Scientist: The target is the lysozyme inhibitor LprI N-terminal domain-containing protein from Brucellaceae, possibly just one domain of it: MPMRKATLLTAMLTGILMLPPTAEASPKTALQTLTDCLKGKVNPEDARVCIGRYSDPCAAKAENAAMIPQIAEQSQCLLDEAAAWNTLRDRAVKGWKEDNGTSFSATIAKTAKESERFSRIKCSVFQNADQYGQTGMALEAECLRDEAARTAIFIGYSLN

The starting design is a 63-residue minibinder: MIKIVEFKILLSNGEKLKVIAKKIDGKLYVKYAPINSDEEKDIDSLDEKSKKQVKRSARFLMD

Predicted complex (target, then binder):
């Protein structure tokens, strides 16, 4: 039996590397990255520093691509973070409903729904190719990420 | 399934807490300490509004 403990102790620098299940742990998801950031935040102003915590390093990894694949990869990073903010928004809405919802929790749920509808309209302005060209894709994705974050932070922090 | 989260929270009364929450088989167990204290307290020592806020935040950050 390779008592990984004894073998790990003789490879204690690699033991630090071996304490994770692999040499490199699986990449953190956008949701994991955002929740890790938010665990140290107590108010909406501090929570806003978490916007981009996933998408910024994700987008930085796209730097080696040609310009157009780089824009598409950056846009996906932003949309992945937007989806994570939407998941957090839905958790926050559920939390208010579980506090025995009333017209208050119904208004909160409507706020989430209408904010998402409005965000799609607002951010769609970047689809105008004459004005924005191909960078419009990344601008729209960034707009959607920011709007998703603002709604999640409003419901998750500002209403407490 | 066991899920654990540790986080900071600001209660509406201005008190800042450190919180450890565990979810075991769907049941939530919560302990807290004031941010500048090592004295761990049971969530039942909080008023109902604060208890609800802490539990809501735990579920928000946990899953």
């Amino acid at each position: 039996m390779p008592m990984r403990k004894a073998t790990l102790l003789t490879a204690m620098l690699t033991g630090i590397l071996m304490l994770p299940p692999t040499a490199e742990a699986s990449p953190k998801t956008a949701l994991q990255t955002l929740t890790d950031c938010l665990k140290g935040k107590v108010n909406p102003e501090d929570a806003r520093v978490c916007i981009g915590r996933y998408s910024d390093p994700c987008a930085a990894k796209a730097e080696n691509a040609a310009m157009i694949p780089q824009i598409a990869e950056q846009s996906q990073c932003l949309l992945d973070e937007a989806a994570a903010w939407n998941t957090l928004r839905d958790r926050a809405v559920k939390g208010w409903k579980e506090d025995n919802g009333t017209s208050f929790s119904a208004t909160i749920a409507k706020t989430a729904k209408e904010s998402e509808r409005f965000s799609r309209i607002k951010c769609s302005v970047f689809q105008n190719a004459d004005q924005y060209g191909q960078t419009g894709m990344a601008l729209e994705a960034e707009c959607l990420r920011d709007e998703a974050a603002r709604t999640a932070i409003f419901i998750g922090y500002s209403l407490n | 399934m066991i899920k654990i989260v540790e986080f900071k929270i600001l209660l509406s009364n201005g008190e800042k807490l450190k919180v450890i929450a565990k979810k075991i088989d769907g049941k939530l167990y919560v302990k807290y300490a004031p941010i500048n204290s090592d004295e761990e307290k049971d969530i039942d020592s909080l008023d109902e509004k604060s208890k609800k806020q802490v539990k809501r935040s735990a579920r928000f950050l946990m899953d």

Where do they meet?

Colleague: At a mostly helical site. The binder's first strand runs along target K39 and loop residue V42, with V5 and F7 against K39. On the binder's helix, F60 sits among target L38, L88, A92, G156 and Y157, while R56 forms a salt bridge with target D99 and a hydrogen bond to N160. All structures here, and all gains or losses in binding, are computed rather than measured.

Scientist: Taking that design as the template, does F7Q/K52H/R56N make the binder less effective?

Colleague: Yes, far less by prediction, so the template stays. Binder F7 lay against target K39, K52 against D99, and R56 reached G95, W96, D99 and N160. The mutant has no reliable placement on the target. Losing an aromatic ring and the positive charges near D99 could explain it, but no single replacement can be blamed.

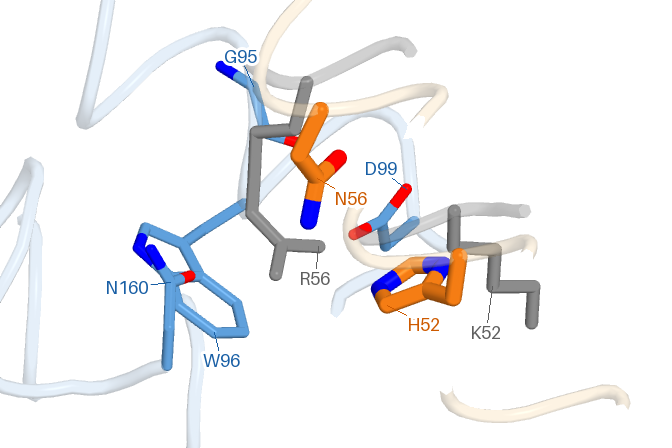
R56N and K52H, overlaid on the earlier pose near target G95, W96, D99 and N160, with old side chains gray, new ones orange and target residues blue. In every panel, a dashed line is a polar contact in that particular model; the description keeps to bonds found in a majority of the models.

Scientist: How does R59I alter the interaction?

Colleague: It enhances the predicted interaction and enters the template. The arginine only grazed target R91 and E98, whereas isoleucine settles against K94 and G95. A compact hydrophobic group probably suits the surface that glycine leaves open. The gain comes although binder F60 loses a backbone hydrogen bond to R91 and binder K23 nears the like-charged K94.

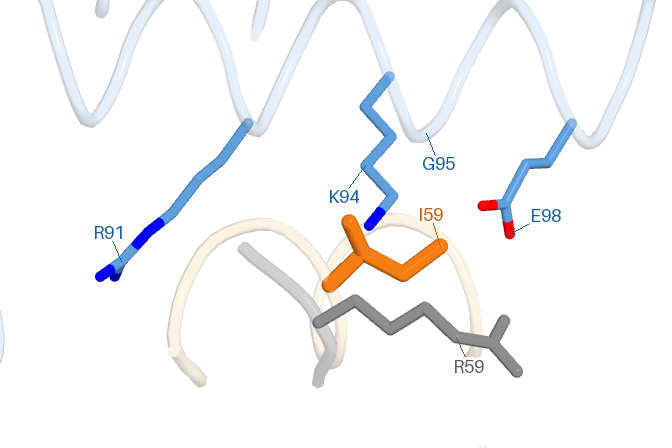
R59I with target R91, K94, G95 and E98.

Scientist: Is the interaction likely to be reinforced by I9V/S57K?

Colleague: Yes, the prediction improves, and both are carried forward. Binder S57 had no lasting contact, but the longer lysine hydrogen-bonds to the backbone of target K41 and lies against Y157. Position 9 only brushes target V42 either way, and binder D63 loses its salt bridge to R91. Lysine's reach is the likelier cause, though the pair changed together.

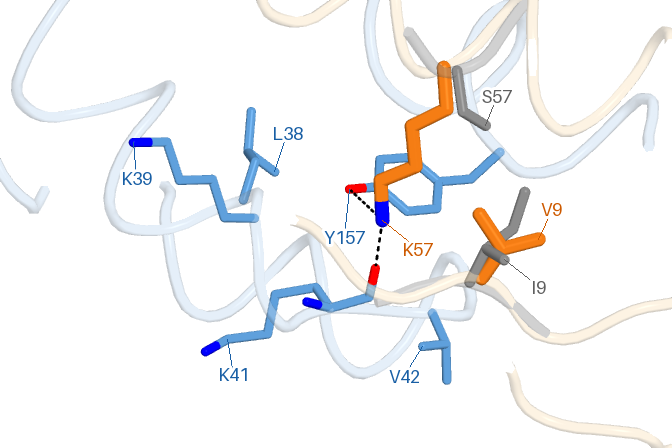
S57K and I9V with target L38, K39, K41, V42 and Y157.

Scientist: Does the binder's K41Y mutant hold on as well as before?

Colleague: About as well, by prediction, and it isn't kept. Neither side chain at this loop position engages the target. Binder D63 regains its salt bridge to R91 without evident benefit.

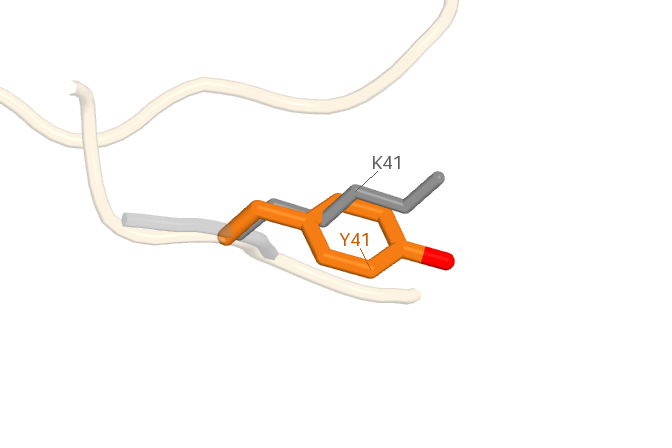
K41Y, with no target residue close enough to draw.

Scientist: What happens to binding with L10Q?

Colleague: It is expected to stay put, so the template keeps leucine. Glutamine rests on target V42 as leucine did, suggesting that this contact doesn't need a fully hydrophobic side chain.

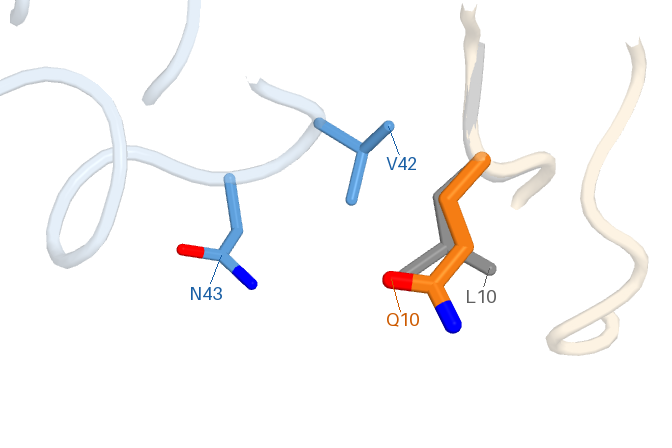
L10Q with target V42 and N43.

Scientist: Briefly, V5I/L10Q/Y32W and binding?

Colleague: Predicted binding improves, and this becomes the template. Binder positions 5 and 10 keep their partners, target K39 and V42, while 32 has none before or after. Binder D63 now leans on R91, and K23 is no longer near target K94. Since L10Q alone was neutral, isoleucine may cover K39 better or tryptophan may steady the fold, but the contacts don't settle it.

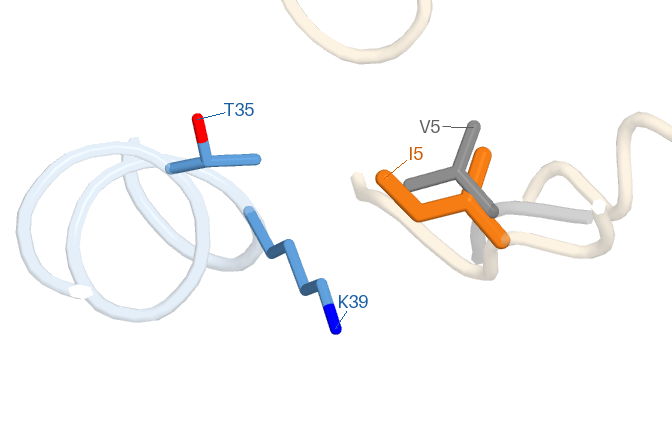
V5I with target T35 and K39.

Scientist: Does K16I/K51Q make the binder less effective?

Colleague: No, it is modelled as about equally effective, and the template stands. Isoleucine at 16 rests on target V42, which lysine only skimmed, while binder K8 loses touch with G40. Position 51 stays out of the interface.

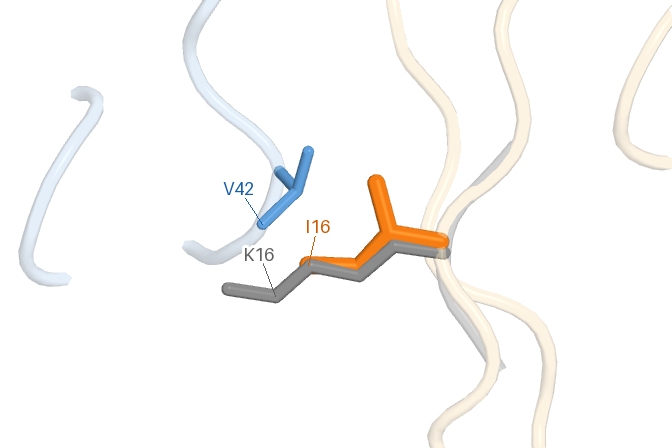
K16I with target V42.

Scientist: How does I5D/F7R alter the interaction?

Colleague: The predicted interaction is greatly diminished, so both are dropped. Binder I5 and F7 lay against target K39, and without them no dependable pose emerges. A lysine has a long hydrocarbon stem, which nonpolar side chains probably cover better than charged ones, even an oppositely charged aspartate.

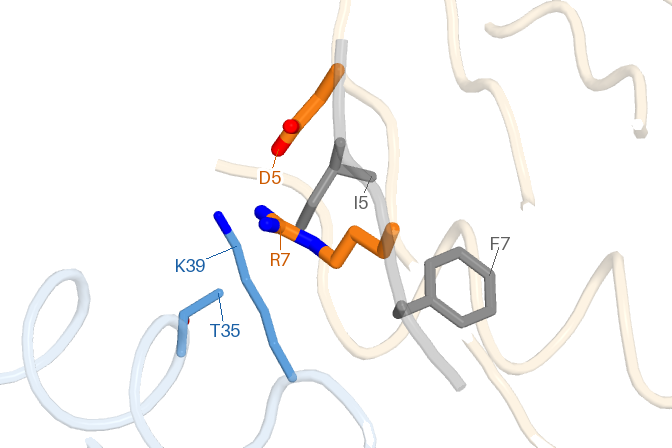
F7R and I5D with target T35 and K39.

Scientist: Is K57P likely to reinforce the interaction?

Colleague: No, it is predicted to undermine it badly, and lysine stays. The bond to target K41's backbone and the contact with Y157 vanish. Binder K8, Q53 and F60 also lose G40, N160 and L38 respectively, though I59 picks up E98. Proline lacks the backbone hydrogen a helix needs, so distortion may explain the wider damage.

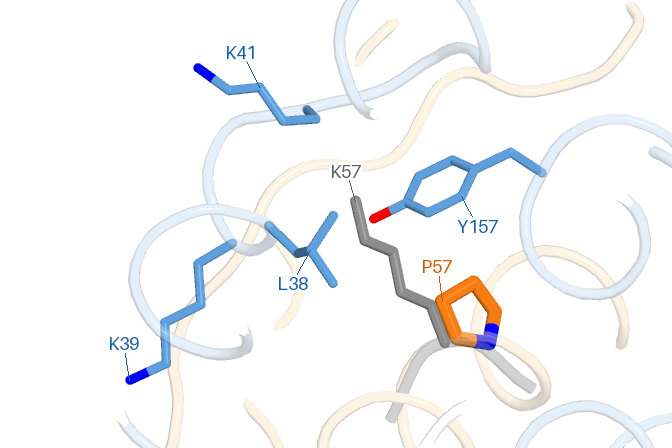
K57P with target L38, K39, K41 and Y157.

Scientist: Does M1E/I43L hold on as well as the template?

Colleague: Yes, about as well in the model, and neither is adopted. Both are binder loop positions with no steady hold on the target before or after.

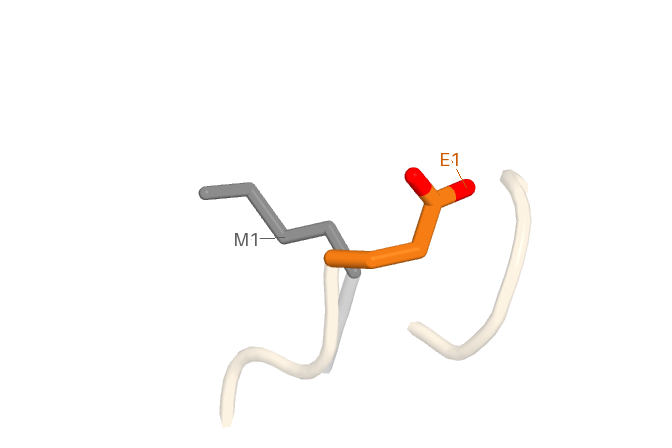
M1E, with no target residue near enough to show.

Scientist: What happens to binding with K8D/K16L?

Colleague: It likely stays put, as does the template. Binder position 8 still touches target G40 and hydrogen-bonds to K39, backbone to backbone, which probably explains why reversing its charge is tolerated. Leucine at 16 makes fuller contact with V42, while binder D63 lets go of R91 and K94, including a salt bridge to the latter.

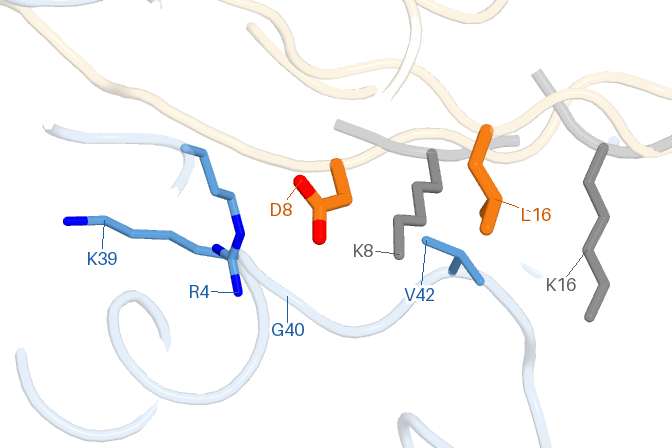
K8D and K16L with target R4, K39, G40 and V42.

Scientist: Briefly, K16I alone and binding?

Colleague: No clear predicted effect, so it isn't kept. A glancing contact with target V42 again becomes a closer one, but more hydrophobic cover there seems to add little.

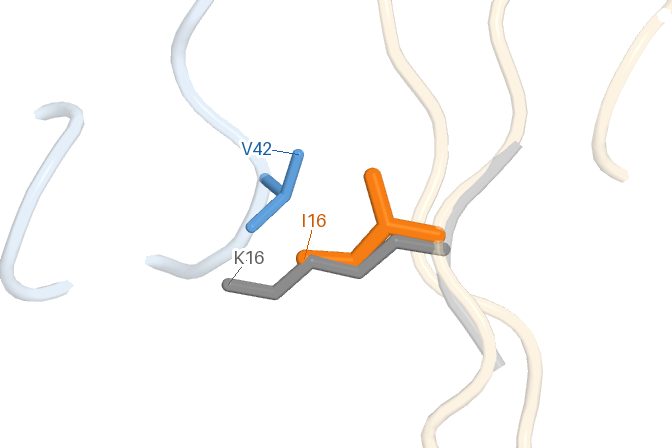
K16I beside target V42.

Scientist: Does M1E alone make the binder less effective?

Colleague: No, about equally effective by prediction, and methionine stays. Neither residue at the binder's tip engages the target, so the added charge has no steady partner there.

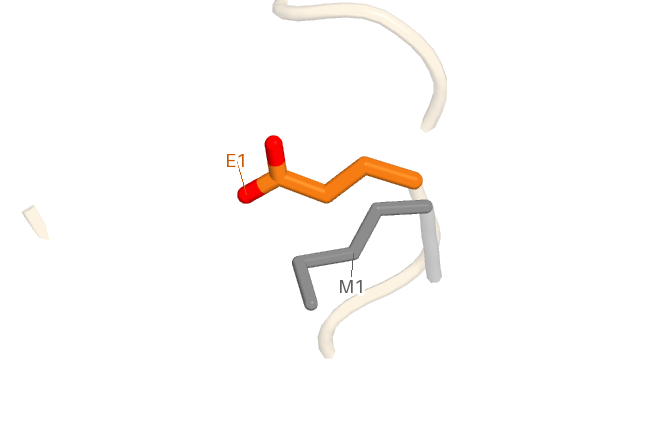
M1E, without any target residue in drawing range.

Scientist: How does N13S alter the interaction?

Colleague: It leaves the computed interaction, and the template, essentially unaltered. One small polar residue replaces another in a binder loop, and neither makes a lasting target contact.

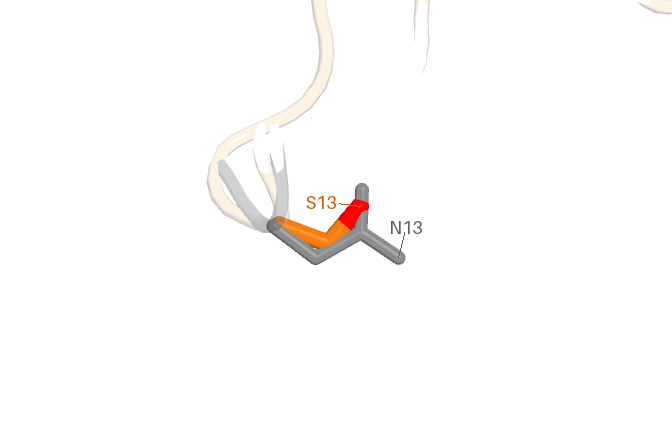
N13S, with no target residue close enough to draw.

Scientist: Is M1E/N13S/K16I likely to reinforce the interaction?

Colleague: No, it is predicted to leave it much as is, and none is adopted. Only isoleucine 16 meets the target, again at V42. Replacements that were neutral separately remain so together.

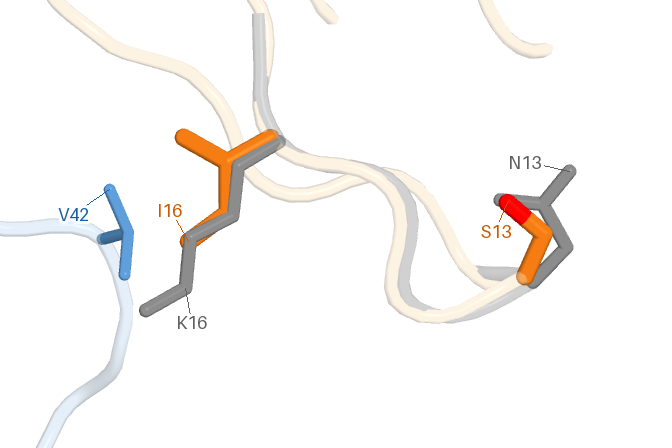
K16I and N13S with target V42.

Scientist: Does V9A/K52W/R56F hold on as well as the template?

Colleague: No, far less well by prediction, and it is set aside. Binder W52 keeps target D99, hydrogen-bonding to it, and adds W96 and N160. F56 spreads over A92, G95, W96, G156 and N160, but lacks arginine's salt bridge and hydrogen bond. Binder Q53 loses N160, F60 loses L38 and the backbone bond to R91 it had recovered, and position 9 still only grazes V42. The rings may displace the helix and leave D99 without a countercharge, though the replacements aren't separated.

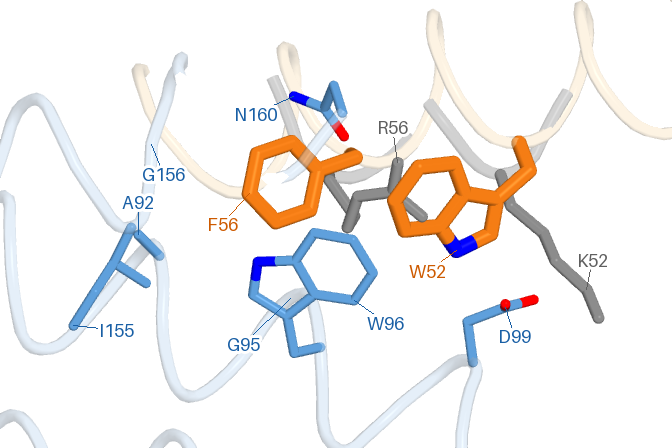
R56F and K52W with target A92, G95, W96, D99, I155, G156 and N160.

Scientist: What happens to binding with K8F?

Colleague: It is expected to stay about level, so lysine remains. The contact with target G40 goes, but the backbone hydrogen bond to K39 survives, again suggesting that the main chain matters most here.

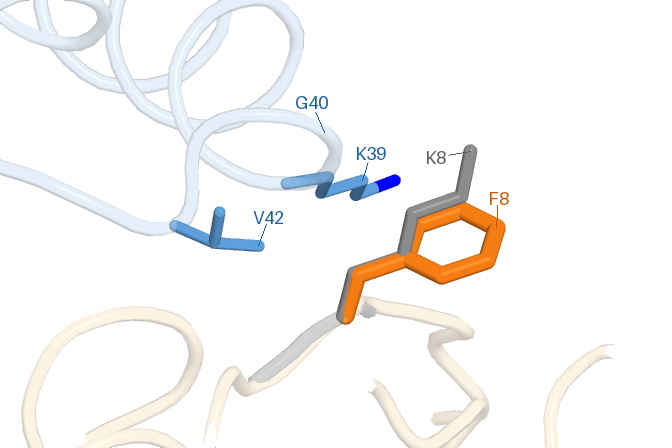
K8F with target K39, G40 and V42.

Scientist: Briefly, the binder's K41Y/K51Q and binding?

Colleague: No appreciable predicted effect, and neither is kept. The loop and helix positions both stay out of steady contact with the target.

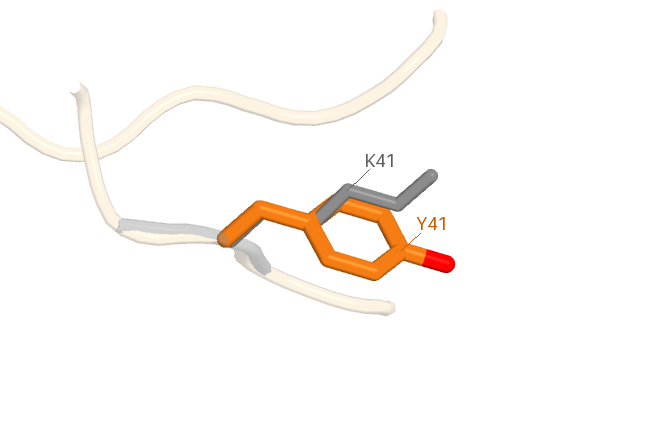
K41Y, with no target residue near enough to show.

Scientist: Which design comes out best?

Colleague: The template carrying V5I/I9V/L10Q/Y32W/S57K/R59I, with a confidently modelled interface and far better predicted binding than the start: MIKIIEFKVQLSNGEKLKVIAKKIDGKLYVKWAPINSDEEKDIDSLDEKSKKQVKRKAIFLMD

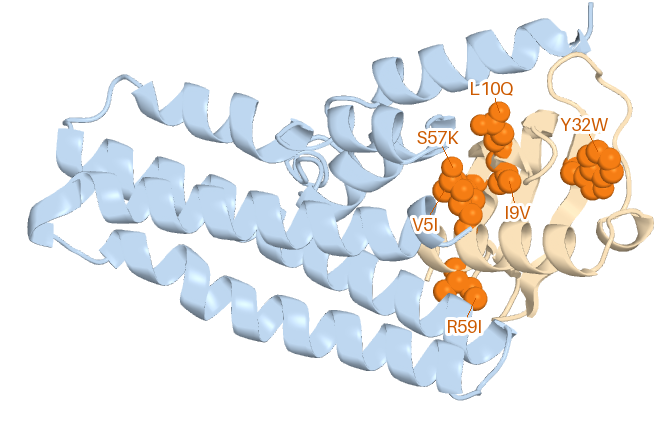
The final complex, with the target pale blue, the binder pale orange and side chains that differ from the start as orange spheres.

Scientist: So what does this target want from a binder?

Colleague: The predictions favor a strand with nonpolar side chains at binder positions 5 and 7 against target K39, and a backbone hydrogen bond from position 8, whose side chain can vary. On the helix, they favor compact, hydrophobic I59 against target K94 and G95, and probably a long hydrogen-bond donor, K57, reaching the K41 backbone and Y157. The best design also keeps positive K52 and R56 by target D99, aromatic F60 among L38, L88, A92 and Y157, and L61 against T35 and K39, though 60 and 61 were never varied.

The predictions argue against proline at 57, charging 5 and 7 together, and replacing the basic pair at 52 and 56, even with rings that touch more of the target. Extra hydrophobic contact with target V42, and the replacements tried in the binder's loops, bring no expected gain.